Antibody Fv design against an Acetobacter Cro/CI family transcriptional regulator

Target sequence (residues cited without a prefix): MARNRDTKRPPCVQAAINQAGGVLALAKIVGVTPQAVSQWRIVPAHHVHTLSEALKLPLCELLPKRTPAQERA

Starting Fv (heavy chain H: and light chain L:, each numbered sequentially): VH: QVQLVESGGGLVKPGGSLRLSCVSSGFTISSYGISWVRQAPGGGLEWVANIYTDGGEMYYVDSVKGRFTSSRDNTKNSLFLQLNSLRAEDTGIYYCTRNAVDEMNWGQGTLVTVSS VL: DVVLTQSPLSLPVILGQPASISCRSSQSLLNDLGYNLLNWFQQRPGQSPRRLIYKASSRASGVPERFSGSGSGTDFTLEISRVEAEDVGIYYCMQDLQLPETFGQGTKVEIK

Structure prediction before any mutation:
Amino acid sequence: MARNRDTKRPPCVQAAINQAGGVLALAKIVGVTPQAVSQWRIVPAHHVHTLSEALKLPLCELLPKRTPAQERA
Amino acid sequence: QVQLVESGGGLVKPGGSLRLSCVSSGFTISSYGISWVRQAPGGGLEWVANIYTDGGEMYYVDSVKGRFTSSRDNTKNSLFLQLNSLRAEDTGIYYCTRNAVDEMNWGQGTLVTVSS
Amino acid sequence: DVVLTQSPLSLPVILGQPASISCRSSQSLLNDLGYNLLNWFQQRPGQSPRRLIYKASSRASGVPERFSGSGSGTDFTLEISRVEAEDVGIYYCMQDLQLPETFGQGTKVEIK
Repeated sequence: MARNRDTKRPPCVQAAINQAGGVLALAKIVGVTPQAVSQWRIVPAHHVHTLSEALKLPLCELLPKRTPAQERA
Repeated sequence: QVQLVESGGGLVKPGGSLRLSCVSSGFTISSYGISWVRQAPGGGLEWVANIYTDGGEMYYVDSVKGRFTSSRDNTKNSLFLQLNSLRAEDTGIYYCTRNAVDEMNWGQGTLVTVSS
Repeated sequence: DVVLTQSPLSLPVILGQPASISCRSSQSLLNDLGYNLLNWFQQRPGQSPRRLIYKASSRASGVPERFSGSGSGTDFTLEISRVEAEDVGIYYCMQDLQLPETFGQGTKVEIK
């Protein structure tokens, strides 16, 4: 069943999922449930270094970006 | 260097209990998901548990659900697997493993023998 | 549960010859990103398993180029282009598309 997929998954979370090869793959690396990964609004701070190491991604790719409003300030 | 070392195996009678340990070096065990994989005497491998870091529900294969539980001691960089109500079919070598995208680390294993 | 069936279960080989092991899955291992989540492991005598291949065709770090994986969906193959003495052992396929992760029965590779 197709559902209205929540487009709110942040780019940093999606980048981690893509690099790991899927939600389950990412979940197994940091030892959380796949359901928890699916609900992430940010990469949790305590996982950022582990994911940077395990996925070979720069830390900046795993951190939230400033919003357009913040950039104009 | 990443290393994992299992211990706590031994010989027990059916219905008995053992507590397995997984001690890491070269990484912080509390930062990674750890899995337990066992190998039967005939060589078959079975993924038995995924041990979570965030206090979520641990995943156990149906054959061990309700009998195996896990805990952590982060001050000792250790993870434990409590094996209760052991059966002959639980006999095997138990490995703890760490996963990354292109690398997987295994310990040397600890032998559990369940026999009358 | 996903069932993985390996063939052959026993594979005698001659040094320098190619070898091939098949793994068939009871369901597709393709995920929503287009990856086939099948792994190959090697276990040398007296050692712990080590991963050779992940995502059906990607070699893990430190794995010699003579090992290659192929296939998609339900049918997968591990190839050793020229068997060396150190390749003796048991080879397992494993899926990590869904929980519980499951292994094939293993293929024992031995020198004739």

Every structure and binding outcome here was computed, and none was measured.

Candidate 1. Given H:S31T/H:I51W, predicted binding to the target stayed level. In CDR-H1, H:S31 had packed against T50 in a target helix, and the threonine formed hydrogen bonds with it instead. Position H:51 in CDR-H2 only grazed G31 with either side chain, while H:T53 lost its packing on G31. The new bonds brought no net gain, and the starting design remained the current lead.

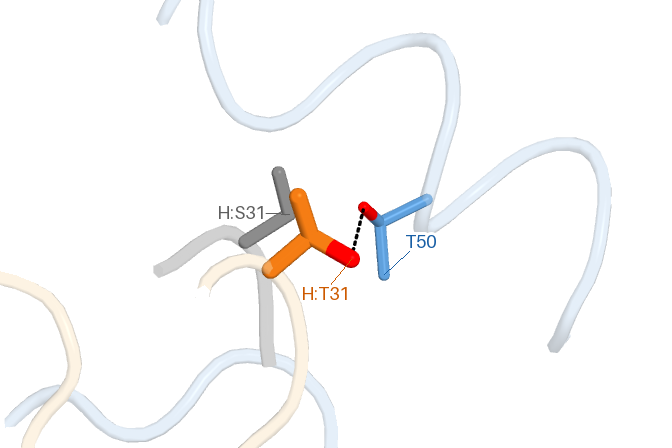
H:S31T beside target T50, with the old side chain in gray, the new one in orange and target residues in blue. Throughout, dashed lines are the polar contacts of just the one model drawn; a bond that most other predictions lack is treated as absent in the text.

Candidate 2. With H:T53G/L:Y35F, modelled binding weakened. H:T53 in CDR-H2 had packed on G31 and hydrogen-bonded to the backbone of V30 and G31. Glycine kept only the backbone-to-backbone bond with G31. In CDR-L1, phenylalanine lay against G21 as L:Y35 had. A more flexible CDR-H2 or the missing tyrosine hydroxyl could have been responsible, and neither replacement was kept.

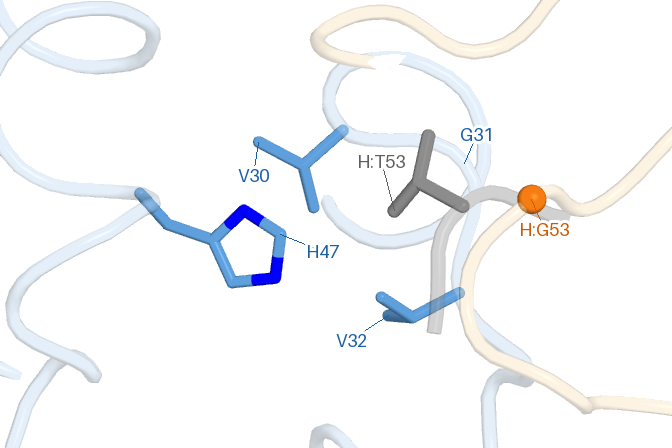
H:T53G with target V30, G31, V32 and H47.

Candidate 3. For H:G33T/H:Y52F, the predicted binding outlook was strongly negative. H:G33 in CDR-H1 had made a backbone-to-backbone hydrogen bond with I29, and H:Y52 in CDR-H2 had covered the target loop G31, V32 and T33. The variant could not be placed reliably on the target and was dropped. Since phenylalanine preserves the aromatic ring, the likelier cause was a branched side chain crowding the spot where two backbones met.

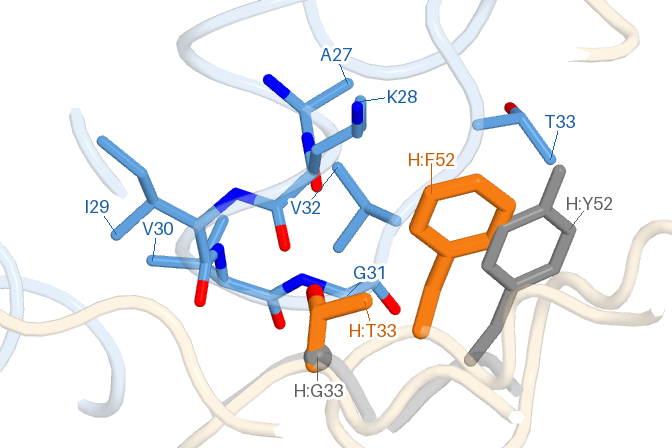
H:G33T/H:Y52F laid onto the earlier design's pose, with target residues A27 to T33.

Candidate 4. In the H:S31W/L:L37W variant, the computed bond with the target was far weaker than in the current lead. H:S31 had rested on T50, and L:L37 in CDR-L1 had only brushed G21. With tryptophan at both positions, no dependable binding mode emerged. One or both large rings may have lacked room, and the pair was discarded.

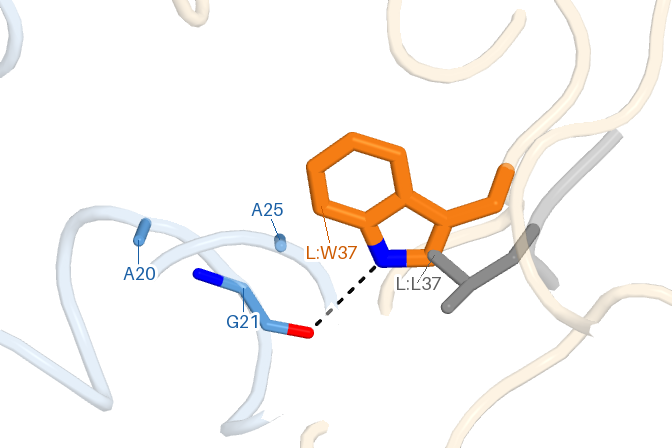
L:L37W near target A20, G21 and A25.

Candidate 5. The prediction for H:Y52F/H:N99V was better binding. H:F52 covered G31, V32 and T33 as the tyrosine had, so that contact did not need the hydroxyl. In CDR-H3, H:N99 had lightly touched K28 and I29, and valine grazed only I29. Elsewhere, H:Y32 gained packing on A54 and L:L33 on I17, while H:T53 lost its packing on G31. A nonpolar residue near I29 may have helped the loops settle, although the two replacements were not tested separately. This candidate became the current lead.

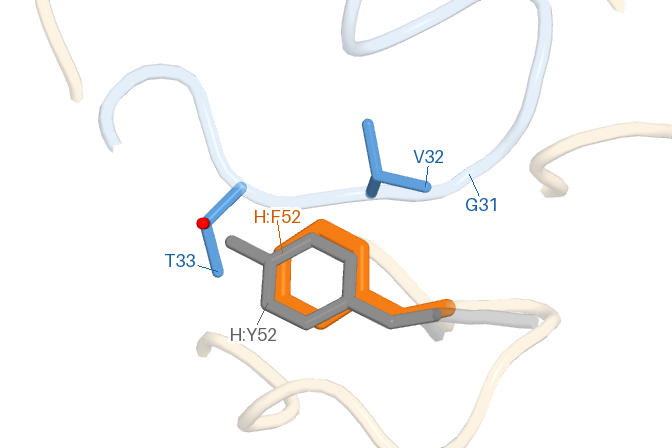
H:Y52F against target G31, V32 and T33.

Candidate 6. The H:Y32R/H:G33D variant showed sharply reduced binding in the model. H:Y32 in CDR-H1 had packed on I29, T50 and A54 and hydrogen-bonded to E53, while H:G33 had paired with the I29 backbone. No credible complex was found, so the current lead stood. Arginine might pair with E53 in principle, but this variant removed an aromatic ring from a largely nonpolar patch and put a charged side chain at a close backbone contact.

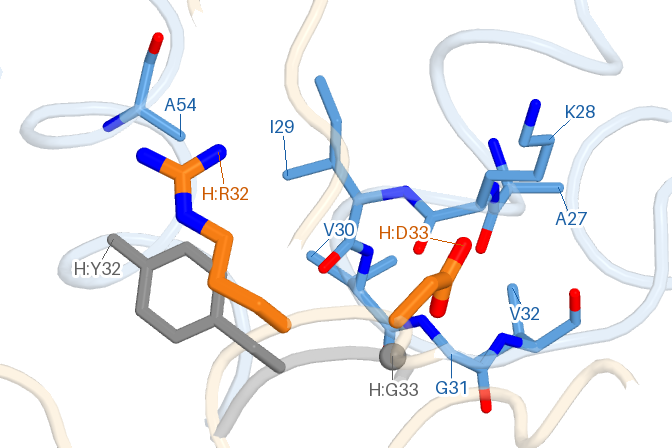
H:Y32R/H:G33D laid onto the earlier design's pose, with target A27 to V32 and A54.

Candidate 7. Given L:L37Y/L:D96S, expected binding dropped steeply. Where L:L37 had merely skimmed G21, tyrosine hydrogen-bonded to the backbone of A20 and G21 and packed on G21 and A25. L:D96 in CDR-L3, salt-bridged to K28 in the starting design, only grazed L24 and K28 in the current lead, as did the serine. L:L33 lost its packing on I17. The contacts did not explain so large a drop, though a bulky ring at L:37 or the loss of negative charge near K28 may have contributed. Both replacements were set aside.

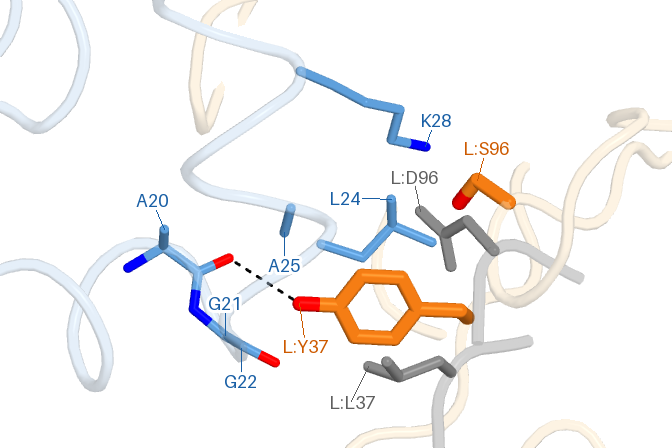
L:L37Y/L:D96S with target A20, G21, G22, L24, A25 and K28.

Candidate 8. With H:F52D/L:Y35F, predicted binding weakened. The H:F52 ring had spanned G31, V32 and T33, whereas aspartate scarcely reached the first two. L:F35 again kept the packing on G21. A short, charged side chain probably made a poor cover for this uncharged loop, but L:Y35F had now appeared in two weaker candidates and could have shared the cost. The current lead was unchanged.

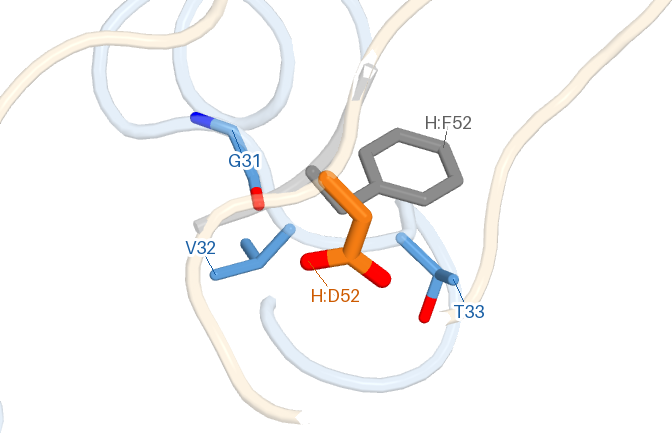
H:F52D beside target G31, V32 and T33.

Candidate 9. For H:F52S/L:L99W, the computed binding outlook was strongly negative. Serine packed only on G31, giving up V32 and T33. In CDR-L3, L:L99 had rested on L24, but tryptophan met P34 instead. The pose shifted: H:S35 and H:N50 hydrogen-bonded to K28 and H:W47 packed against it, while H:Y32 lost T50 and E53 and H:T53 lost its backbone bond with G31. The new contacts apparently could not make up for the old ones, and the variant was not kept.

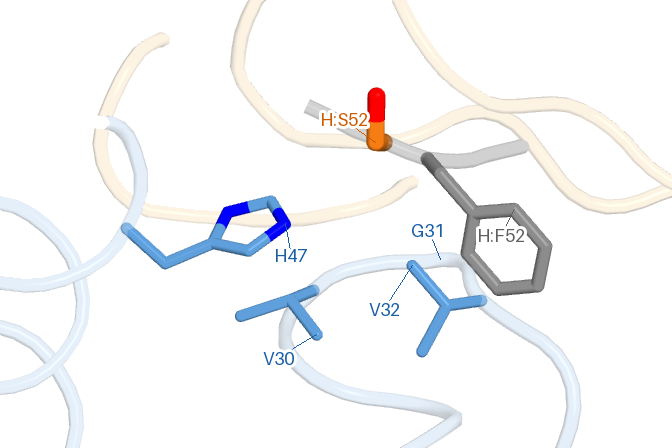
H:F52S with the old binder laid onto the new pose, showing target V30, G31, V32 and H47.

Candidate 10. In the L:L33N/L:D96V variant, the modelled bond with the target was weaker than in the current lead. L:L33 in CDR-L1 had packed on I17, and asparagine traded that for a hydrogen bond to N18. L:V96 still brushed L24 but no longer reached K28. An exposed hydrogen bond may have been worth less than the hydrophobic contact, and removing the acid near K28 may also have mattered. Neither replacement went forward.

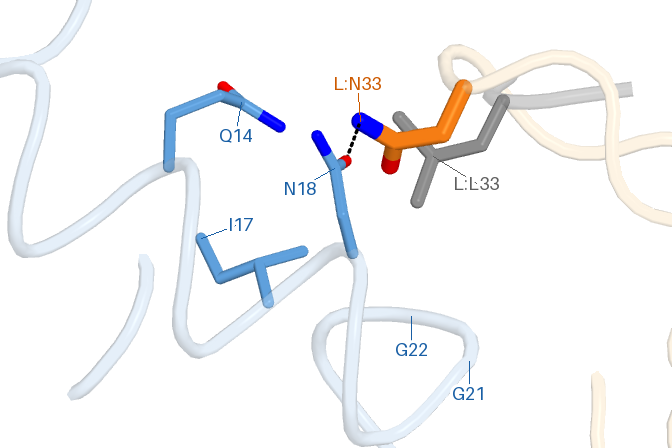
L:L33N with target Q14, I17, N18, G21 and G22.

Candidate 11. The prediction for H:G33L/L:L99F was much worse binding. The backbone bond from H:G33 to I29 and the packing of L:L99 on L24 gave way to a complex too uncertain to interpret, and the current lead stayed. Threonine, aspartate and leucine at H:33 had now all accompanied the loss of a reliable pose. Each came with another replacement, but the pattern suggested that there was no room for a side chain.

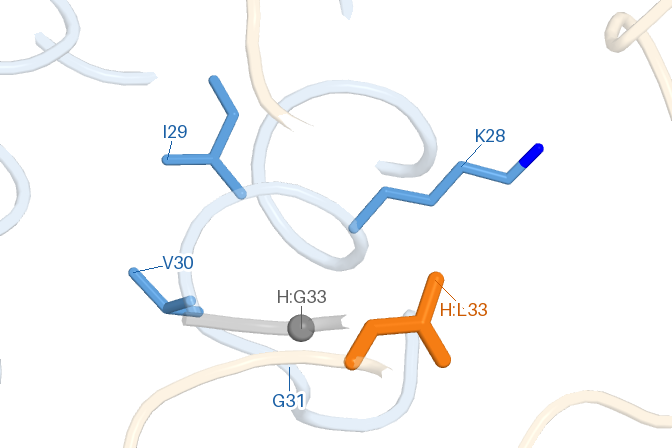
H:G33L near target K28, I29, V30 and G31.

Candidate 12. The H:T53N/H:A100L variant showed improved binding in the model. H:N53 kept the backbone-to-backbone bond with G31 but lost the threonine's other hydrogen bonds to V30 and G31, so these were evidently dispensable. In CDR-H3, H:A100 had packed on A54, whereas leucine only lightly touched I29 and A54. Also lost were the packing of H:S31 on T50, that of H:Y32 on A54, and a backbone bond between H:V101 and A54. The contacts did not account for the gain, and neither replacement could be credited alone. This candidate became the current lead.

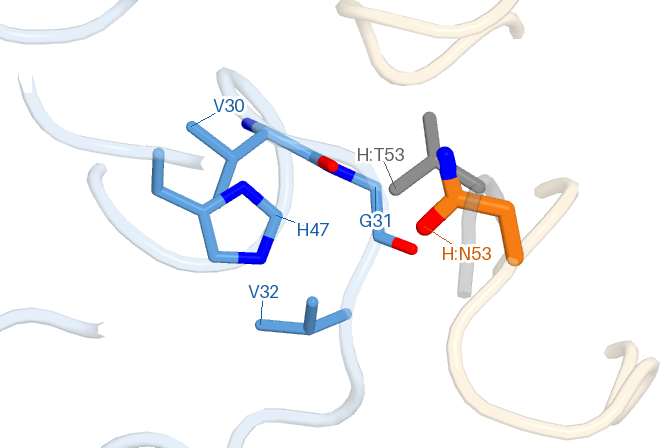
H:T53N with target V30, G31, V32 and H47.

Candidate 13. Given L:S58N/L:A60S, predicted binding stayed level. Both positions lay in the CDR-L2 region and had no consistent contact with the target before or after. Mild changes away from the interface would be expected to matter little, and they were not adopted.

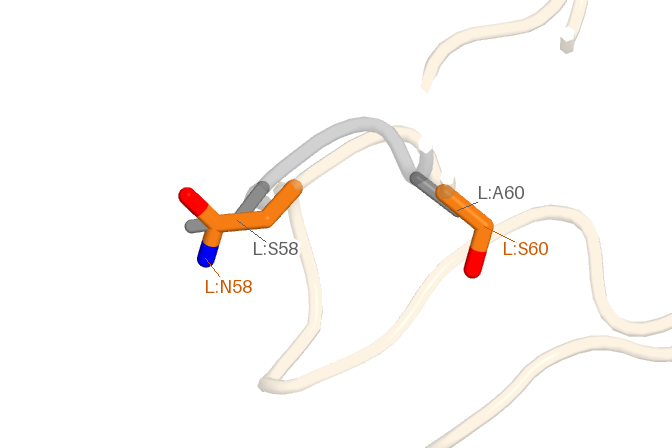
L:S58N/L:A60S, with no target residue close enough to be drawn.

Candidate 14. With H:D54Q/L:N31M, computed binding weakened. H:D54 in CDR-H2 had packed on V32 and hydrogen-bonded to the T33 backbone, while the longer glutamine only skimmed G31 and target H46. L:N31 in CDR-L1 had hydrogen-bonded to the G21 backbone, but methionine just grazed G21 and G22. L:L33 gained packing on N18. Both short polar residues had apparently been well sized to reach the target backbone, and the current lead retained them.

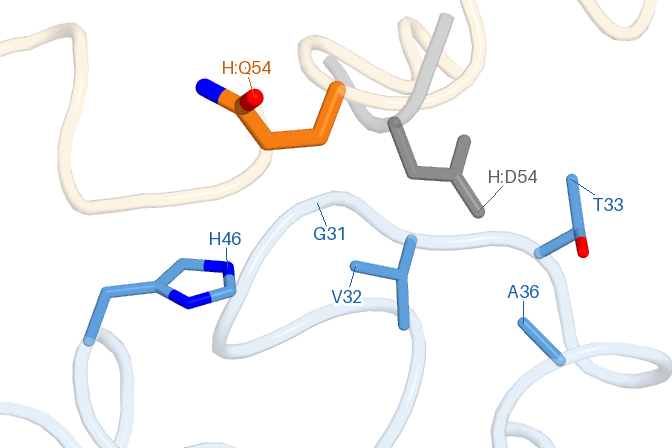
H:D54Q with target G31, V32, T33, A36 and H46.

Candidate 15. For H:Y32R/L:N31L, the predicted binding outlook was strongly negative. H:Y32 had packed on T50 and hydrogen-bonded to E53, and the leucine side chain could not make the bond from L:N31 to G21. The model found no convincing placement, and the variant was dropped. H:Y32R had now accompanied this result twice, here with H:G33 intact, which pointed to a need for the tyrosine without isolating it.

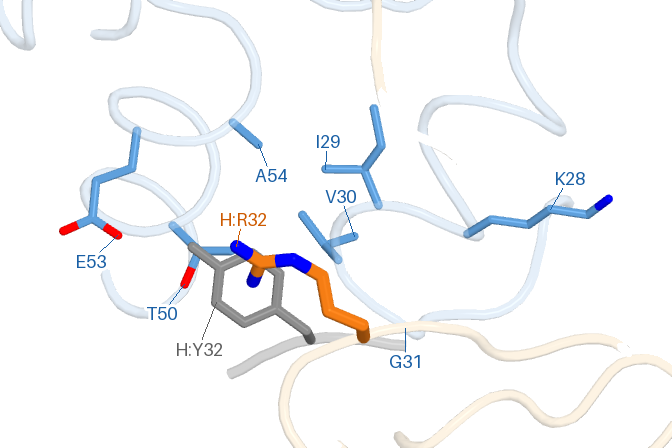
H:Y32R with target K28 to G31, T50, E53 and A54.

Candidate 16. In the H:S31K/H:F52Y variant, the modelled bond with the target was about as strong as in the current lead. Lysine at H:31, like serine, made only glancing contact with I29, V30 and T50. The restored H:Y52 covered G31, V32 and T33 and also reached P34, while H:W47 and H:V99 gained packing on K28. Either aromatic ring seemed to serve at H:52, hinting that H:N99V had mattered more in candidate 5. The current lead was retained.

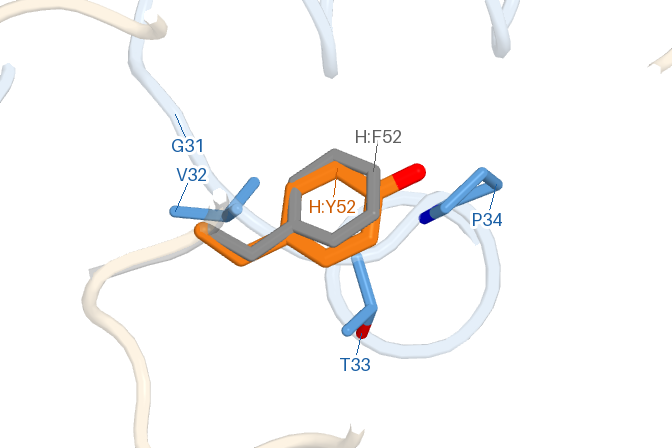
H:F52Y against target G31, V32, T33 and P34.

The best design overall was candidate 12, carrying H:Y52F/H:T53N/H:N99V/H:A100L and the original light chain. Its interface was modelled with confidence, and its predicted binding was far better than that of the starting design.

Final Fv: VH: QVQLVESGGGLVKPGGSLRLSCVSSGFTISSYGISWVRQAPGGGLEWVANIFNDGGEMYYVDSVKGRFTSSRDNTKNSLFLQLNSLRAEDTGIYYCTRVLVDEMNWGQGTLVTVSS VL: DVVLTQSPLSLPVILGQPASISCRSSQSLLNDLGYNLLNWFQQRPGQSPRRLIYKASSRASGVPERFSGSGSGTDFTLEISRVEAEDVGIYYCMQDLQLPETFGQGTKVEIK

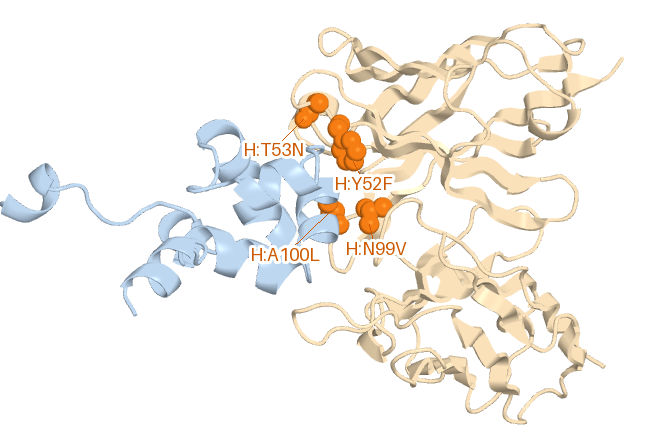
The whole final complex, with the target in pale blue, the binder in pale orange and side chains that differ from the start as orange spheres.

The predictions favored a close fit to the target stretch from I29 to T33. Glycine at H:33 and the main chain at H:53 bonded to the backbone of I29 and G31. An aromatic ring at H:52 covered G31 to T33, a short acid at H:54 bonded to the T33 backbone, and H:E57 packed on T33. Nearby, tyrosine at H:32 provided both a ring for T50 and a hydrogen bond to E53. Aliphatic residues at H:99 and H:100 came with the predicted gains, despite little direct contact.

On the light chain, the models favored asparagine at L:31 for the G21 backbone, tyrosine at L:35 against G21, and leucines at L:33 and L:99 for I17 and L24. Acids at H:102 and L:101 formed salt bridges with K56 and K28, although neither was varied.

Because replacements were always paired, the cautions are inferences. The predictions disfavored adding a side chain at H:33, arginine at H:32, small polar residues at H:52, large aromatics at L:37 or L:99, and removing the acid at L:96. Extra contacts alone did not improve predicted binding, and the better designs preserved the aromatic cover and the backbone bonds to I29, G31 and G21.